# Side-chain swaps in an antibody Fv directed at an HMA domain-containing protein

The target was an HMA domain-containing protein from Alphaproteobacteria, or possibly one domain of it. Its binding site lay mainly on β-strands and adjoining loops, where tyrosines and leucines mixed with charged side chains.

Target sequence: MAHLGRMEQITRPLILAFGLVLAATTAQAACQVEYKAKRDKPLELYYDVTVVNAPCASAEAALRAQLAQQGLTLLKVLSKKEN

Starting Fv: VH: EVQLVESGGGLVQPGGSLRLSCAASGFTLSDYLMNWVRQAPGKGLEWVGEIISVGGYETTHYAESVKGRFTISRDDSKNSLYLQMNSLKTEDTAVYYCARDSFPALGSPPVSVEIFPWGQGTTVTVSS VL: DIVMTQTPLSLSVTPGQPASISCKSSQSLEDSDGNQLLNWVLQKPGQSPQRLIYENSKRVSGVPDRFSGSGSGTDFTLKISRVEAEDVGVYYCMQRIDLVTFGQGTKLEIK

Binder residues carry the prefix VH or VL and are numbered sequentially along each chain; residues without a prefix belong to the target. All structures and binding effects were computed and would need experiments to confirm them. Each step was made on, and compared with, the template, meaning the best design up to that point.

## CDR-H2, CDR-H3 and CDR-L3 along the strands

In step 1, VH I52L/VL R96I improved the modelled interface. VH Leu52 kept the contact with Tyr47 and also reached Glu34, while VL Ile96 retained the arginine's backbone hydrogen bond to Lys36. Nearby, VH Ser53 gained a backbone hydrogen bond to Tyr47, VH Ala105 settled against that tyrosine, and VL Ile97 met Leu75. The effects of the two swaps could not be separated here, and both entered the template.

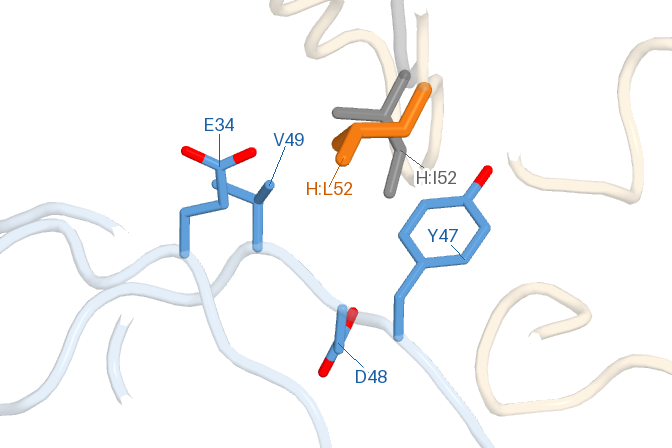
VH I52L beside Glu34, Tyr47, Asp48 and Val49, with the old side chain gray, the new one orange and target residues blue. Dashes in these pictures mark polar contacts in a single prediction; the text goes by what most predictions agree on, which may be fewer bonds.

Step 2, VH L106K, was predicted to bind more weakly. Lysine preserved leucine's contacts with Tyr46, Asp48 and Leu72 and its main-chain pairing with Tyr47, and added a hydrogen bond to Gln70. However, VH Pro104 left Tyr46, and VH Ser53 and VH Phe103 left Tyr47. Placing a charge against nonpolar groups may have cost more than the new bond returned.

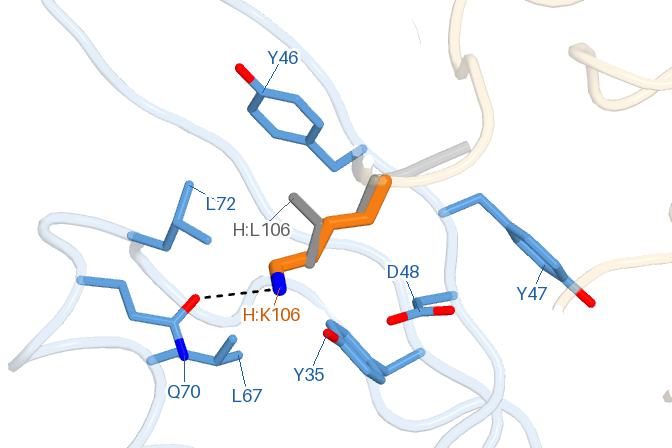
VH L106K among Tyr46, Tyr47, Asp48, Gln70 and Leu72.

With VL D98Q in step 3, the modelled interface deteriorated. Glutamine kept the backbone bond to Lys36 and the contact with Lys76, and extended to Leu78, while VH contacts around Tyr47 shifted. A negative charge probably suited this lysine-rich patch better than a longer, neutral side chain.

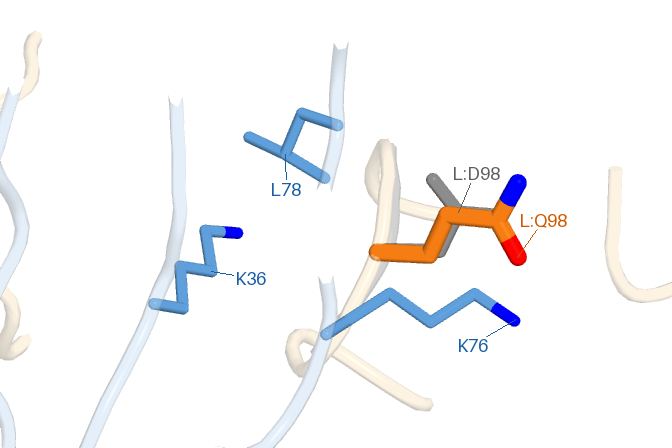
VL D98Q with Lys36, Lys76 and Leu78.

Step 4, VH Y57F, left predicted binding about the same and was not adopted. Either ring lay against Gln32 and Val49, suggesting that the hydroxyl contributed little.

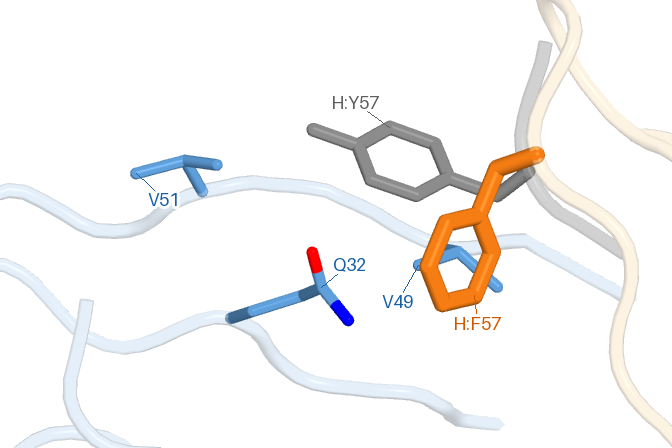
VH Y57F near Gln32, Val49 and Val51.

VH E50D, in step 5, was comparable by the score, so the template stood. The shorter acid no longer sat close to the like charge of Glu34, but it made no stable target contact, and VH His61 stopped packing against Glu34. Any relief of repulsion was apparently small or offset.

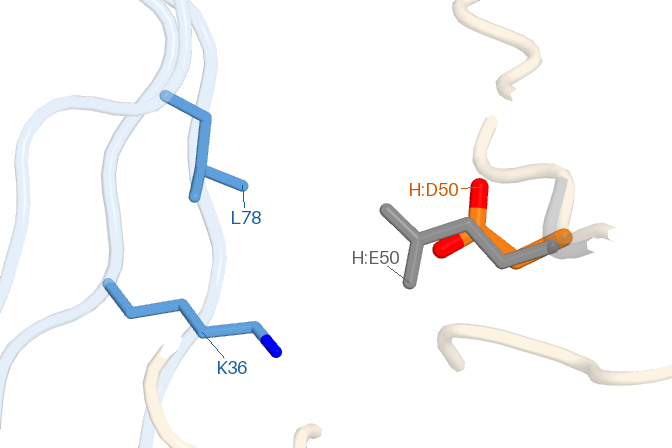
VH E50D shown with Lys36 and Leu78.

## CDR-L1 at Lys38, and flanking positions

The modelled interaction got weaker with VL D31T in step 6. Threonine still rested on Leu75 but could not replace the aspartate's salt bridge to Lys38, the likely source of the loss.

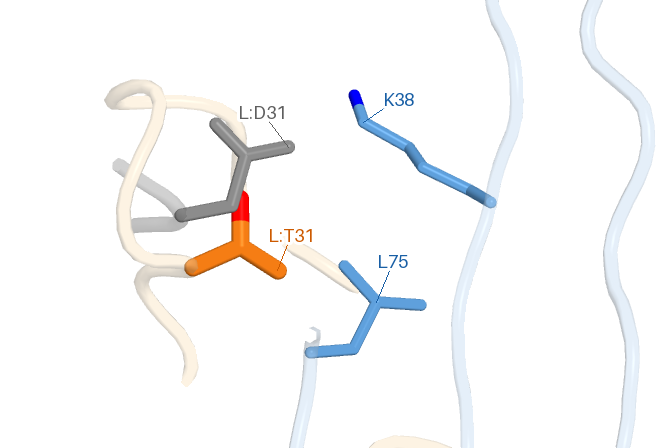
VL D31T beside Lys38 and Leu75.

Step 7, VL D31S/L37I, was predicted to bind worse. The salt bridge to Lys38 disappeared again, and both new side chains only grazed Leu75, where their predecessors had packed. New hydrogen bonds elsewhere, to Gln32 and Asp40, did not compensate. This agreed with a need for the acid at VL position 31, although neither swap was isolated.

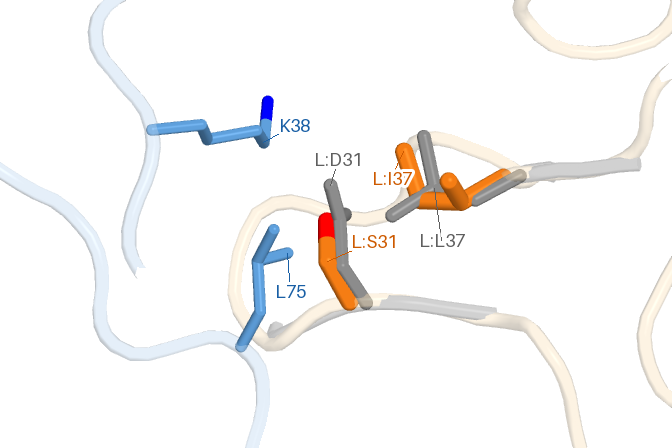
VL D31S/L37I with Lys38 and Leu75.

In step 8, VH S53M/VL Y54L was far inferior by the score. VH Ser53 had made a backbone hydrogen bond to Tyr47, and the framework residue VL Tyr54 had leaned on Leu43; neither replacement held a lasting contact. VH Thr59 also lost its hydrogen bond to Glu34. Added bulk in CDR-H2, removal of the framework ring, or both may have disturbed the fit.

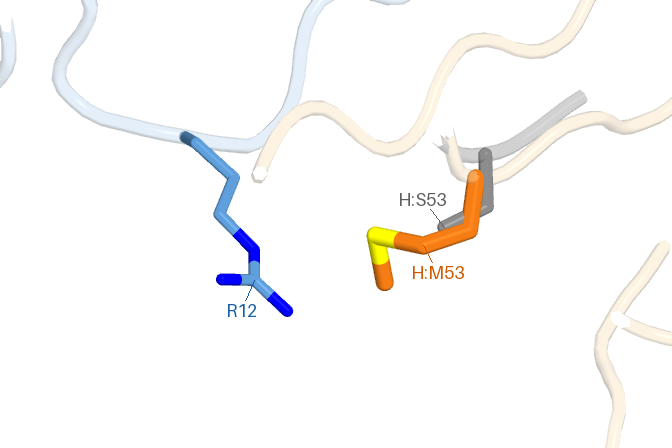
VH S53M, with the old binder superimposed on the new pose and target Arg12 drawn.

Step 9 introduced VL D33T, and the modelled interface deteriorated. Aspartate had formed a salt bridge with Lys38 and a hydrogen bond with Thr73, despite lying near Asp40. Threonine offered only a hydrogen bond to Lys38, so the lost attractions seemed to outweigh the removed repulsion in this variant.

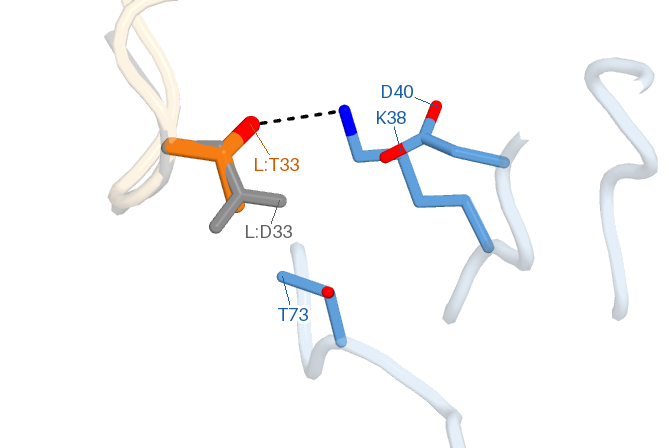
VL D33T near Lys38, Asp40 and Thr73.

## The VH loops around Leu45, Tyr46 and Tyr47

Step 10, VH P104V, was predicted to bind more tightly. Valine kept proline's contact with Tyr46 and main-chain hydrogen bond with Tyr47, and added a main-chain bond with Leu45. Proline lacks an amide hydrogen, so its replacement plausibly let CDR-H3 pair further along the target strand. VH Phe103 also traded its contact with Tyr47 for one with Leu75. The swap joined the template.

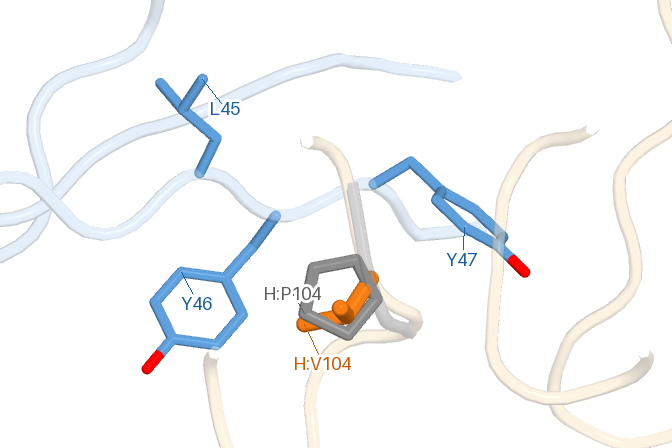
VH P104V alongside Leu45, Tyr46 and Tyr47.

The reversion VH L52I in step 11 made little difference to predicted binding, and leucine was retained. Both isomers touched Tyr47, although the hydrogen bonds from VH Ser53 and VH Thr59 lapsed with isoleucine. This hinted that VL R96I had mattered more in step 1, with the caveat that the template had since changed.

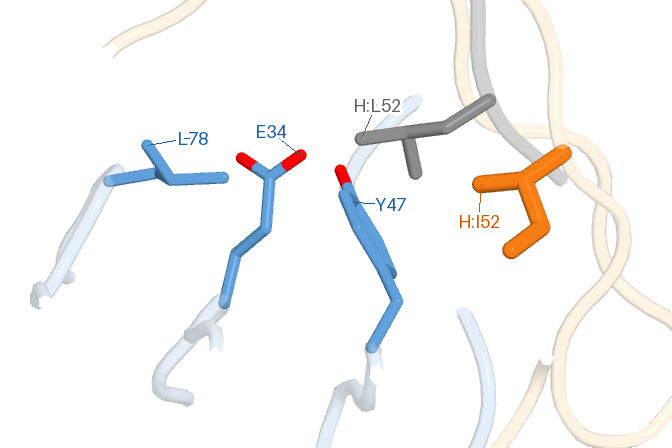
VH L52I with Glu34, Tyr47 and Leu78.

Step 12, VH Y32F/F103Y, was level with the template by the score and was set aside. VH Tyr32 had only brushed Tyr47, so phenylalanine had little to lose there. VH Tyr103 reproduced the original ring's contacts with Lys36, Leu45, Tyr46 and Leu75, suggesting room for a hydroxyl.

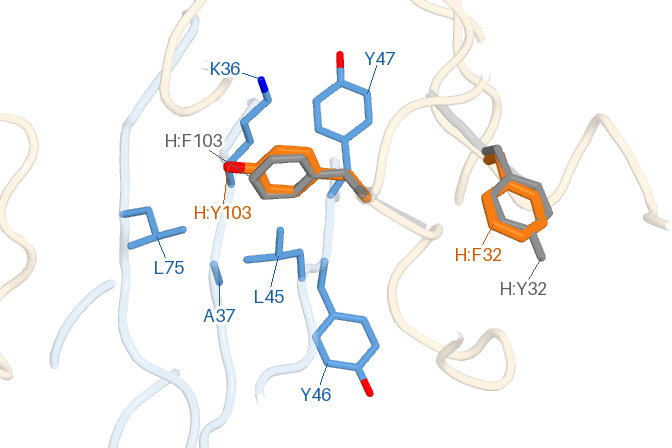
VH Y32F/F103Y with Lys36, Leu45, Tyr46, Tyr47 and Leu75.

The modelled interaction held steady with VH L33Q/S102E in step 13, and neither swap was kept. Glutamine lay against Tyr47 as leucine had, and glutamate reached Leu45, which serine had scarcely met. Extra contact between a charged side chain and a leucine may have offered little net benefit.

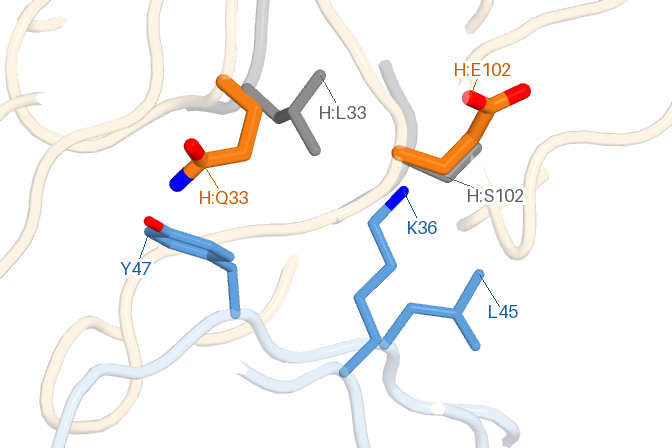
VH L33Q/S102E near Lys36, Leu45 and Tyr47.

In step 14, VH F103L/A105I was predicted to bind more weakly. VH Leu103 kept Lys36 and Leu45 and picked up Tyr47, but lost Tyr46 and Leu75. VH Ile105, though larger than alanine, made less contact with Tyr47, and CDR-H2 loosened at Gln32, Tyr47 and Asp48. Either swap could have been responsible.

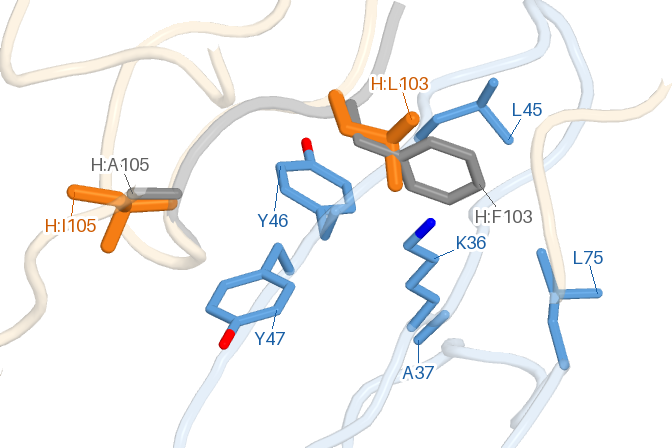
VH F103L/A105I among Lys36, Leu45, Tyr46, Tyr47 and Leu75.

## The Asp40 loop and the patch beside Leu75

Step 15, VL D33I, left predicted binding essentially unchanged and was not carried forward. Isoleucine gave up the bonds to Lys38 and Thr73 but removed a like charge near Asp40, and VL Glu55 formed its own salt bridge with Lys38. That substitute bridge, not seen with threonine in step 9, might explain the different outcomes.

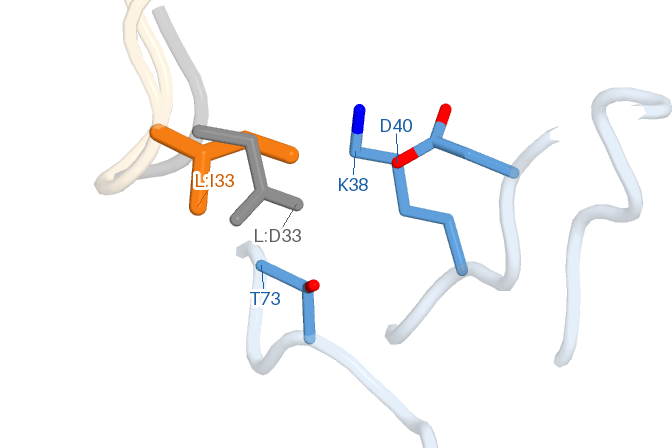
VL D33I beside Lys38, Asp40 and Thr73.

With VH F103N in step 16, the modelled interaction got weaker. Asparagine still met Lys36, Leu45 and Tyr46 but fell short of Leu75. Together with steps 12 and 14, this suggested that an aromatic ring spanned the patch better than a smaller side chain.

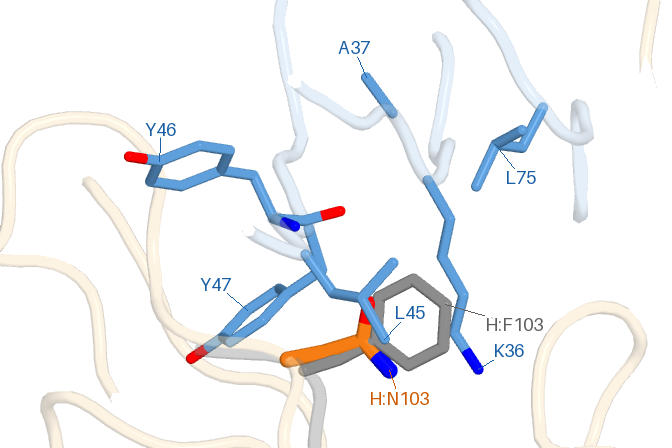
VH F103N with Lys36, Leu45, Tyr46 and Leu75.

Step 17, VL E55V, was about equal by the score and did not replace the template. Valine removed a negative charge near Asp40 but gave up most of the contact with Leu43, effects that may have cancelled.

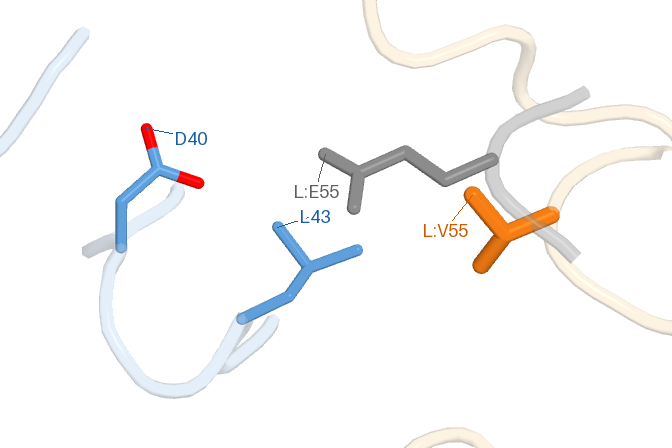
VL E55V near Asp40 and Leu43.

## The interface as a whole

The best design was the template from step 10, carrying VH I52L/P104V and VL R96I. It was predicted to bind far better than the starting Fv, and its interface was modelled with confidence.

Final Fv: VH: EVQLVESGGGLVQPGGSLRLSCAASGFTLSDYLMNWVRQAPGKGLEWVGEILSVGGYETTHYAESVKGRFTISRDDSKNSLYLQMNSLKTEDTAVYYCARDSFVALGSPPVSVEIFPWGQGTTVTVSS VL: DIVMTQTPLSLSVTPGQPASISCKSSQSLEDSDGNQLLNWVLQKPGQSPQRLIYENSKRVSGVPDRFSGSGSGTDFTLKISRVEAEDVGVYYCMQIIDLVTFGQGTKLEIK

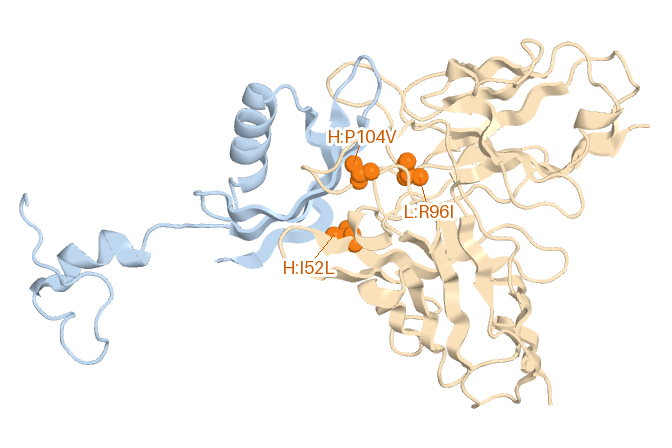
The whole final complex, with the target pale blue, the binder pale orange and side chains that differ from the start as orange spheres.

The predictions favored a CDR-H3 that paired its main chain with Leu45 and Tyr47, with valine rather than proline at VH 104. Beside it, they favored an aromatic ring at VH 103 reaching Leu75, and leucine over lysine at VH 106. In VL, they preferred aspartates at positions 31 and 98, facing Lys38 and Lys76, while isoleucine served at position 96, where the contact was a backbone bond. VL Asp33 appeared replaceable when another acid took over at Lys38, and conservative swaps at VH 50, 52 and 57 were tolerated.

The changes to avoid, by these predictions, were shrinking the VH 103 ring, placing a positive charge against Tyr46 and Leu72, removing an acidic partner of the target's lysines without a substitute, and above all combining methionine at VH 53 with leucine at VL 54.